# Designing a minibinder against a Plasmodium falciparum protein tyrosine phosphatase

The target is a protein tyrosine phosphatase from Plasmodium falciparum.

Target sequence: MNNHGISRSSTISIAYLIGKQNFGLNEAFNFIMGKKNICPNIGFMEQLCEYEKRLKNQITFSSVKYISWFTSERCDKNVSTDFSL

Starting binder sequence: ALRRARRLFKELDSYMEAAEESLKNGDLEDAVEYADEAEYIAYAELERLAKKDPKYKKEVDKYIKEADKSMNKHLKKFLDILAN

Modelled complex:
């Protein structure tokens, strides 16, 4: 019943897609989210945003939208989850 | 409770080290599995122990915070490995 903090291991999968498979962060997040319900910690997602900027010089994922969903919607996957910039 | 919590934390840290090593070897599936084990310790086993033994809850909660710090530190290392 507690959906908070589920699957920090998914940040490894997302990071791999960005660093080794040429995914943008938003693209990678959606790919993994399509396979399993994930809710990475806000700090982890902020690190991934910085990682995307460092490696690909782009920002495709809105931390503001994600923080709102994480805190206000409690990672409810039934709420629309479009975090693209 | 404290002895159990300390042992669980050491197991968590060992799993994070194993995940790191797996990433260095290009073994993504193993890395994900090891990190999943560490997360389970942090957010299922340690939390259950804190609830089960209220006398030691404050001290066990400290181990939960240390576990979160350890996993965040290792995430930085994972990102560096994957950047190379």
């Amino acid at each position: 019943m507690n959906n908070h903090g589920i699957s920090r291991s998914s940040t490894i999968s997302i990071a791999y897609l960005i660093g080794k498979q040429n995914f943008g962060l938003n693209e990678a997040f959606n790919f993994i989210m399509g396979k399993k319900n994930i809710c990475p910690n806000i700090g982890f997602m902020e690190q991934l945003c910085e990682y995307e900027k460092r490696l690909k010089n782009q920002i495709t994922f809105s931390s503001v939208k994600y923080i709102s969903w994480f805190t206000s919607e409690r990672c409810d996957k039934n709420v629309s989850t479009d975090f693209s910039l | 409770a404290l002895r159990r919590a300390r042992r669980l934390f050491k197991e968590l840290d060992s799993y994070m080290e194993a995940a790191e090593e797996s990433l260095k070897n290009g073994d993504l599936e193993d890395a994900v599995e090891y990190a999943d084990e560490a997360e389970y310790i942090a957010y299922a086993e340690l939390e259950r122990l804190a609830k089960k033994d209220p006398k030691y809850k404050k001290e066990v909660d400290k181990y939960i915070k240390e576990a979160d710090k350890s996993m965040n530190k290792h995430l930085k290392k994972f990102l560096d490995i994957l950047a190379n």

All structures and binding outcomes here are computed predictions, with no affinity measurements behind them.

## The flanks: target Tyr16 and Arg8

Once the binder's leucine 82 is changed to tryptophan, predicted binding becomes weaker. Leu82, on helix 3, rests against the target's Ala15 and Tyr16, whereas the mutant cannot be placed reliably on the target. The indole ring may be too large for this spot.

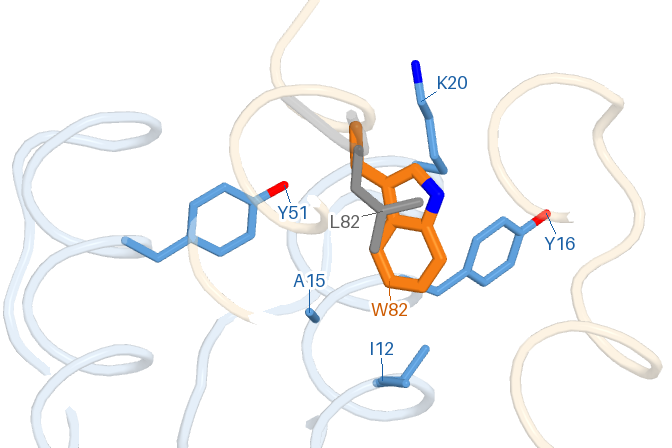
Leucine 82 to tryptophan near the target's Ala15 and Tyr16, with the old side chain gray, the new one orange and target residues blue. Only one of the repeated predictions is pictured each time, with dashes for its possible hydrogen bonds; some don't hold up in repeat predictions, and the text doesn't count them.

Compared with the running best, the glutamate 39 to aspartate mutant ranks about equally for predicted binding. Glu39, on helix 2, lies against the target's Arg8 and hydrogen-bonds to its backbone. The shorter aspartate keeps both interactions and adds a salt bridge, while the binder's Met71 also reaches Arg8. An ion pair may gain little when water competes for the charges.

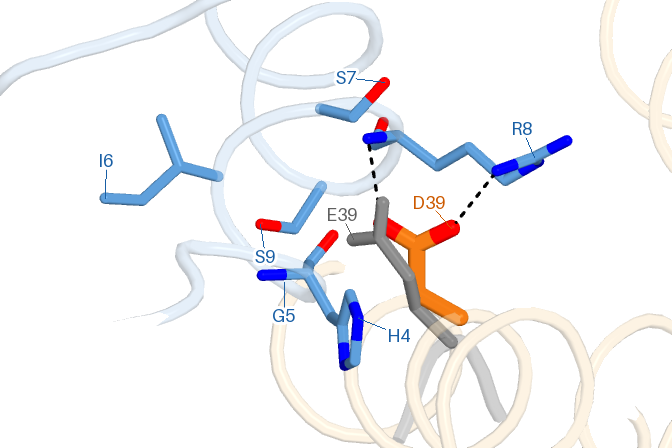
Glutamate 39 to aspartate, with the target's Ser7, Arg8 and Ser9.

With methionine 71 changed to tyrosine and alanine 83 to histidine, expected binding is on par with the running best. Met71 has no persistent target contact, but Tyr71 touches Arg8 and Phe44 and hydrogen-bonds to Thr11 and the Arg8 backbone. His83 trades a backbone hydrogen bond to the target's Tyr51 for contact with Leu55. More contacts need not mean a better design, and neither change is kept.

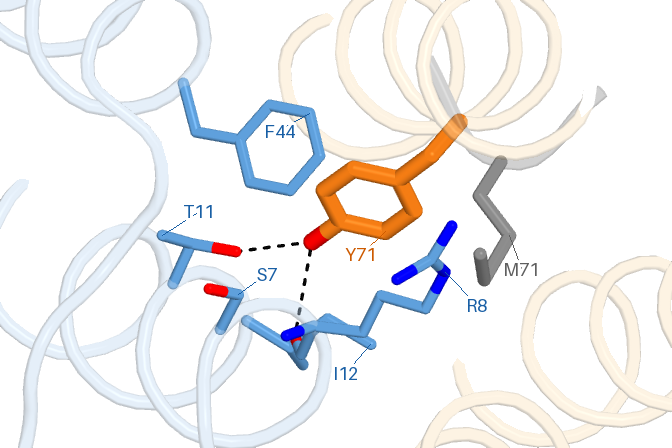
Methionine 71 to tyrosine, with the target's Arg8, Thr11 and Phe44.

Modelling leucine 82 to glutamine suggests poorer binding to the target. Leucine's fit against the target's Ala15 and Tyr16 gives way to an uncertain placement of the binder. Since both a polar amide and a bulky ring fare worse, this position probably needs a medium-sized nonpolar side chain.

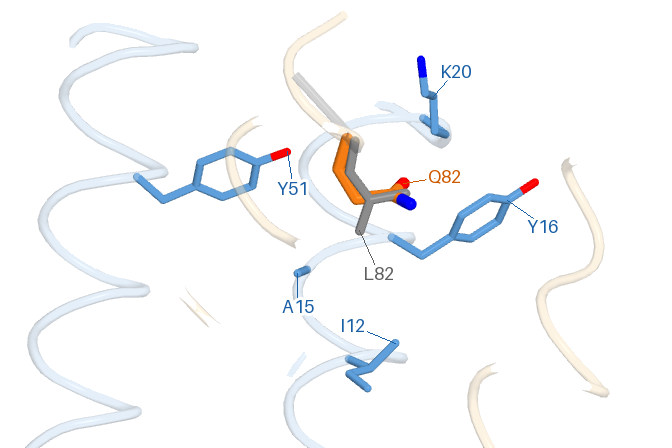
Leucine 82 to glutamine, with the target's Ala15 and Tyr16.

Changing leucine 28 to methionine, on helix 2, makes the modelled binder neither tighter nor weaker. The flexible methionine keeps leucine's contact with the target's Tyr16 and also reaches Ile12. Elsewhere, hydrogen bonds to the target's Ser9 and Tyr51 lapse, perhaps offsetting that gain. The starting design is still the running best.

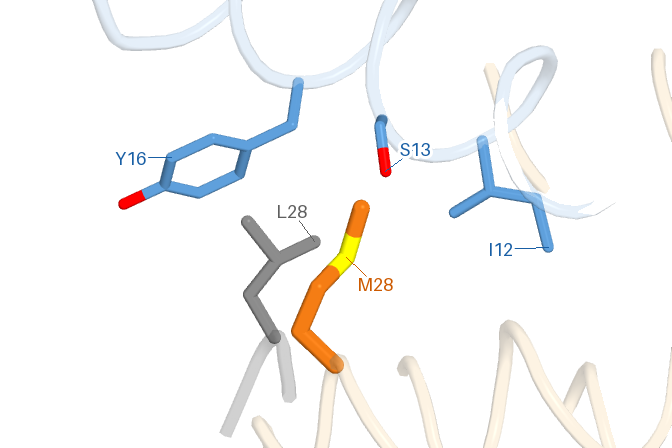
Leucine 28 to methionine, with the target's Ile12, Ser13 and Tyr16.

## The nonpolar face from target Phe44 to Tyr16

Set against the running best, the mutant combining lysine 69 to alanine with leucine 75 to phenylalanine ranks higher for predicted binding. Position 69, on helix 3, makes no lasting target contact in either form. Leu75, on the same helix, meets the target's Thr11, Phe44 and Gln47, and phenylalanine extends this to Ile12 and Leu48. Fuller packing is a plausible explanation, but the paired changes cannot be credited separately. Both enter the running best.

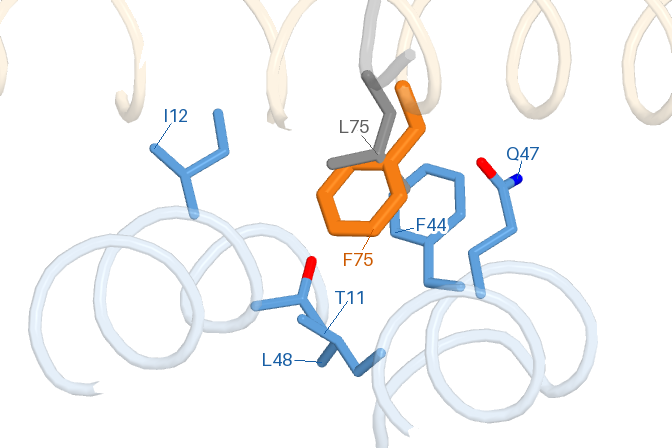
Leucine 75 to phenylalanine, with the target's Thr11, Ile12, Phe44, Gln47 and Leu48.

The mutant with phenylalanine 75 to tryptophan and leucine 79 to glutamine is expected to bind far more loosely than the running best. Phe75 fills the site beside the target's Phe44, and Leu79 lies against Gln47 and Tyr51; the mutant has no dependable bound arrangement. Crowding at 75, added polarity at 79, or both could be responsible.

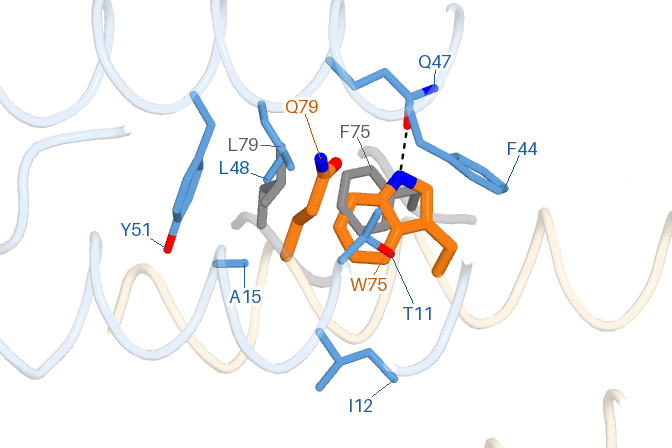
Phenylalanine 75 to tryptophan and leucine 79 to glutamine, with the target's Phe44, Gln47, Leu48 and Tyr51.

Calculations on leucine 28 to phenylalanine suggest unchanged binding. The ring meets the target's Tyr16 as leucine does and finds no new partner, while backbone hydrogen bonds to the target's Tyr51 and Lys20 drop out. Aromatic character seems to offer no advantage here, and leucine stays.

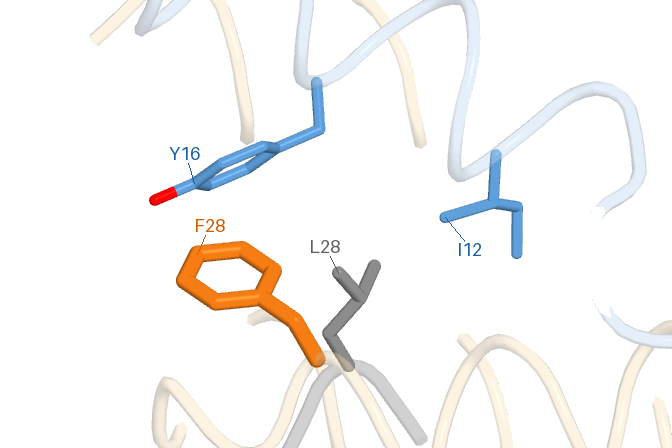
Leucine 28 to phenylalanine, with the target's Ile12 and Tyr16.

Once alanine 35 is changed to phenylalanine, the design becomes a far tighter binder in the prediction. Ala35, on helix 2, only grazes the target's Ile12, whereas the ring presses against both Ile12 and Phe44. The binder's Tyr43 also gains contact with Asn41 and Phe44, although Glu39 loses its hydrogen bond to the Arg8 backbone. The ring probably buries nonpolar surface that a methyl group cannot reach. This mutant becomes the running best.

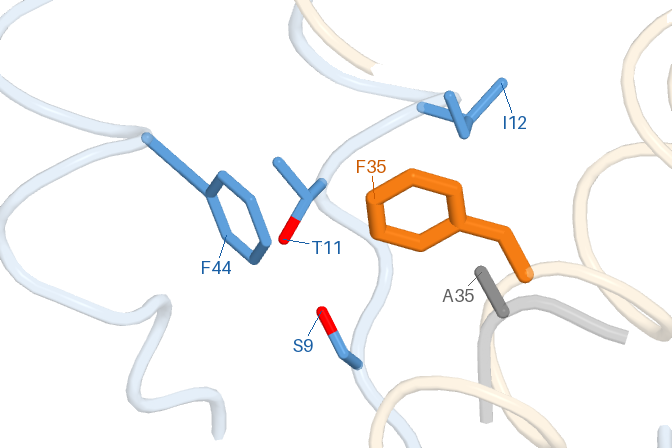
Alanine 35 to phenylalanine, with the target's Ser9, Thr11, Ile12 and Phe44.

Judged against this running best, the phenylalanine 75 to leucine mutant ranks higher for predicted binding. The restored leucine keeps the target's Thr11, Phe44 and Gln47 but gives up Ile12, Ala15 and Leu48. Meanwhile, on helix 2, Val32 reaches the target's Ser13, Asp36 hydrogen-bonds to the Ser10 backbone, and Glu37 forms a salt bridge with Arg8. With Phe35 now beside Ile12 and Phe44, a smaller residue at 75 may let the binder settle better. Leu75 is carried forward with Phe35 and Ala69.

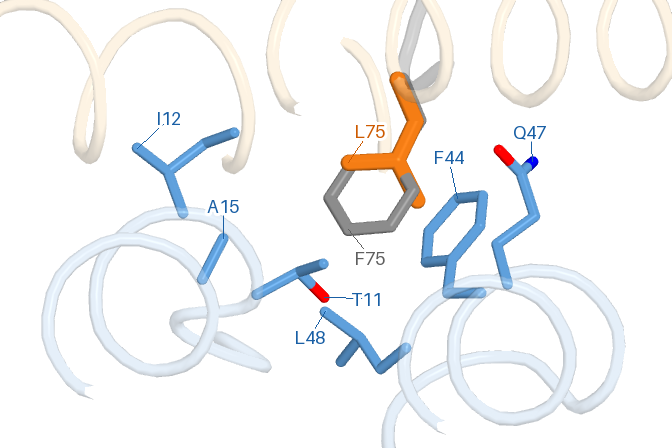
Phenylalanine 75 to leucine, with the target's Thr11, Ile12, Ala15, Phe44, Gln47 and Leu48.

## The binder's C-terminal end and the middle of helix 2

The asparagine 84 to aspartate mutant is predicted to be on par with the running best. Asn84, the binder's terminal residue, makes a backbone hydrogen bond with the target's Lys20, which aspartate merely brushes. The added negative charge yields no salt bridge, perhaps because a chain end is mobile. Asparagine stays.

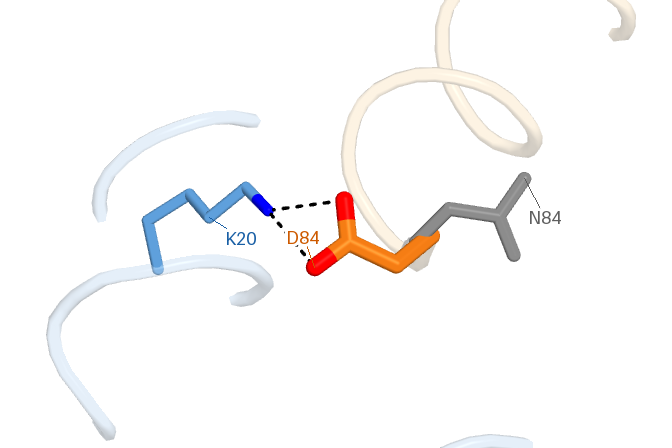
Asparagine 84 to aspartate, with the target's Lys20.

Modelling glutamate 39 to phenylalanine together with leucine 75 to asparagine suggests far poorer binding. Glu39 now hydrogen-bonds to the target's Ser9 and touches Phe44; the ring loses that bond while contacting Arg8, Ser9, Asn41 and Phe44. Asn75 still touches Phe44 but replaces leucine's packing on Thr11 and Gln47 with hydrogen bonds. Burying an amide at this largely nonpolar site may be costly, though either change could drive the loss.

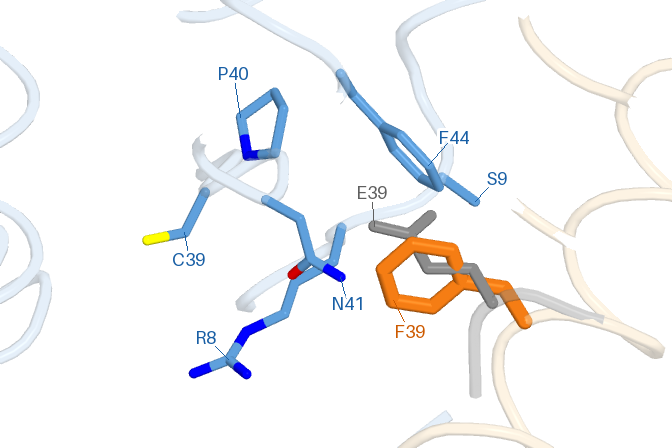
Glutamate 39 to phenylalanine, with the target's Arg8, Ser9, Asn41 and Phe44.

Changing phenylalanine 35 to isoleucine makes the design a weaker binder in the model. Phe35 spans the target's Thr11, Ile12 and Phe44. Isoleucine keeps only Ile12 of these and meets Arg8 and Ser9 instead, as the binder shifts and its Val32 loses contact with Ile12 and Ser13. Like alanine, isoleucine misses Phe44, so nonpolar character alone appears insufficient without the ring's reach.

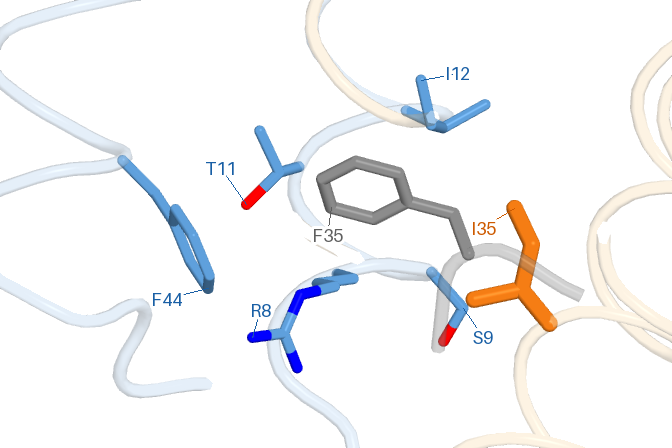
Phenylalanine 35 to isoleucine, with the target's Arg8, Ser9, Thr11, Ile12 and Phe44.

Next to the running best, the alanine 83 to proline mutant ranks about equally for computed binding. Ala83 touches the target's Tyr51 and Leu55; proline touches Gly19 and Lys20 instead, preserving the backbone hydrogen bond to Tyr51. Proline usually disrupts helices, but so near the end of helix 3 there is probably little to disrupt. The change is not kept.

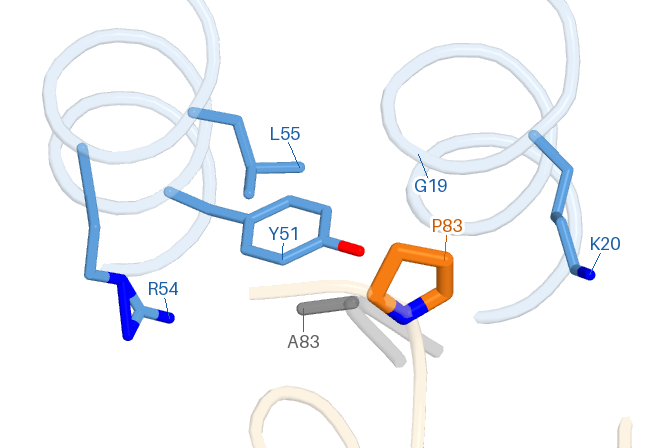
Alanine 83 to proline, with the target's Gly19, Lys20, Tyr51 and Leu55.

## Along the target from Arg8 to Tyr16

With valine 32 changed to threonine, expected binding matches the running best. Val32 sits against the target's Ile12 and Ser13. Threonine, similar in shape but bearing a hydroxyl, leaves Ile12, touches Ser10 and hydrogen-bonds to Ser13. The polar gain may roughly balance the lost nonpolar contact.

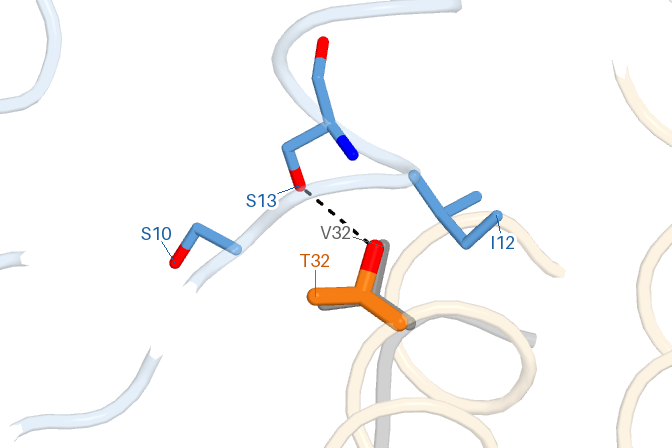
Valine 32 to threonine, with the target's Ser10, Ile12 and Ser13.

Calculations on valine 32 to isoleucine suggest no real difference in binding. Both side chains meet the target's Ile12 and Ser13, and the extra carbon finds no new partner. The position seems to accept any of these β-branched residues, and valine remains.

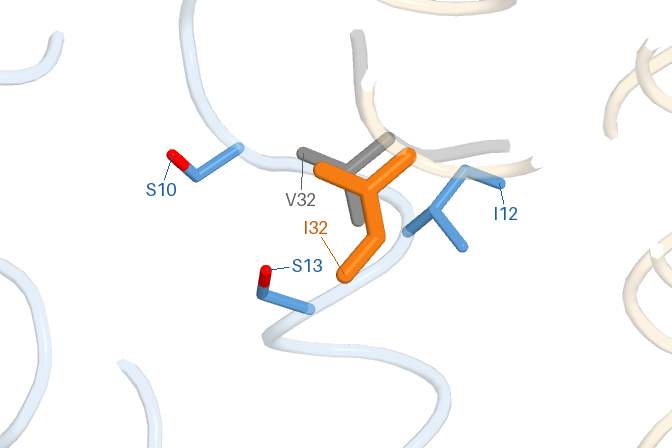
Valine 32 to isoleucine, with the target's Ser10, Ile12 and Ser13.

Once aspartate 36 is changed to leucine, predicted binding becomes far weaker. Asp36 lies against the target's Arg8 and hydrogen-bonds to the Ser10 backbone, while the mutant finds no convincing position on the target. A carboxylate is well suited to accepting hydrogen bonds from backbone NH groups just before a helix. Leucine cannot do so and may leave this loop's polar groups unsatisfied.

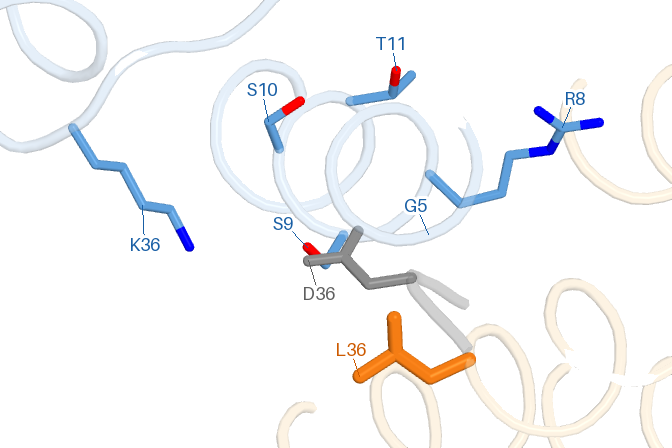
Aspartate 36 to leucine, with the target's Arg8, Ser9, Ser10 and Thr11.

Compared with a running best that now carries Phe35, the leucine 28 to phenylalanine mutant ranks about equally for predicted binding. Either side chain contacts only the target's Tyr16. A backbone hydrogen bond appears between the binder's Tyr40 and the target's Ser7, and the one to Lys20 disappears. Position 28 looks tolerant in both backgrounds, and leucine is retained.

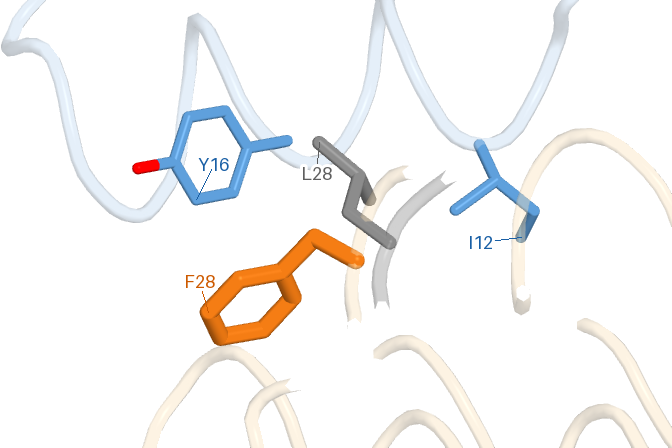
Leucine 28 to phenylalanine, with the target's Ile12 and Tyr16.

The leucine 75 to alanine mutant is expected to bind far more loosely than the running best. Leucine nestles among the target's Thr11, Phe44 and Gln47, and with alanine no trustworthy complex emerges. A methyl group probably leaves a cavity: beside Phe35, leucine fares better than both a larger and a smaller residue.

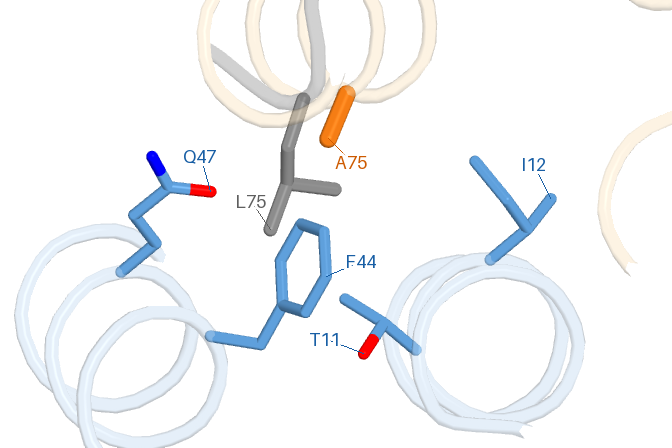
Leucine 75 to alanine, with the target's Thr11, Ile12, Phe44 and Gln47.

## What the target asks of a binder

The best design overall differs from the start by alanine 35 to phenylalanine and lysine 69 to alanine. It has a confidently modelled interface and is predicted to bind far better than the start. Ala69 is never tested alone, so its contribution is unknown.

Final binder sequence: ALRRARRLFKELDSYMEAAEESLKNGDLEDAVEYFDEAEYIAYAELERLAKKDPKYKKEVDKYIKEADASMNKHLKKFLDILAN

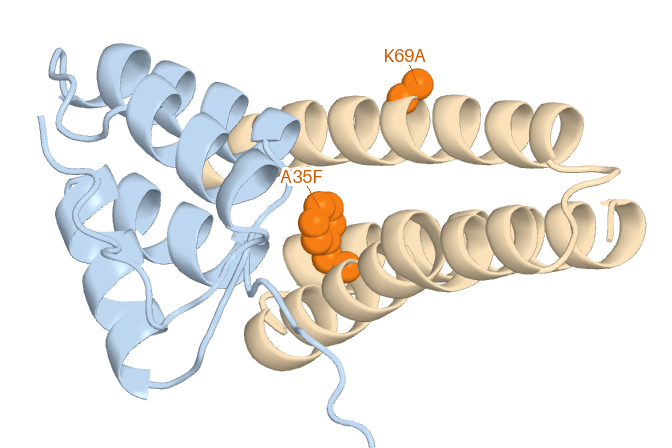
The final complex, with the target pale blue, the binder pale orange and side chains that differ from the start as orange spheres.

The predictions favor a closely fitted nonpolar core. Binder position 35 does best with phenylalanine, bridging the target's Ile12 and Phe44. Alongside it, leucine suits position 75, against Thr11, Phe44 and Gln47, and position 82, against Ala15 and Tyr16. Leu79 continues this surface toward the target's Tyr51, although it is never varied alone.

At the target's Arg8 to Ser10 loop, the predictions favor keeping the binder's Asp36 as a hydrogen-bond acceptor. The binder's Glu37 and Asp80 form salt bridges with Arg8 and Arg54, but their worth is untested. Positions 28, 32, 83 and 84 tolerate the changes tried without gaining from them.

The models argue against tryptophan or glutamine at 82, alanine at 75, the smaller alanine or isoleucine at 35, and leucine at 36. They also disfavor Trp75 paired with Gln79, and Phe39 paired with Asn75. Throughout, the predictions favor side chains sized to fit the target and their neighbors over those that simply add contacts.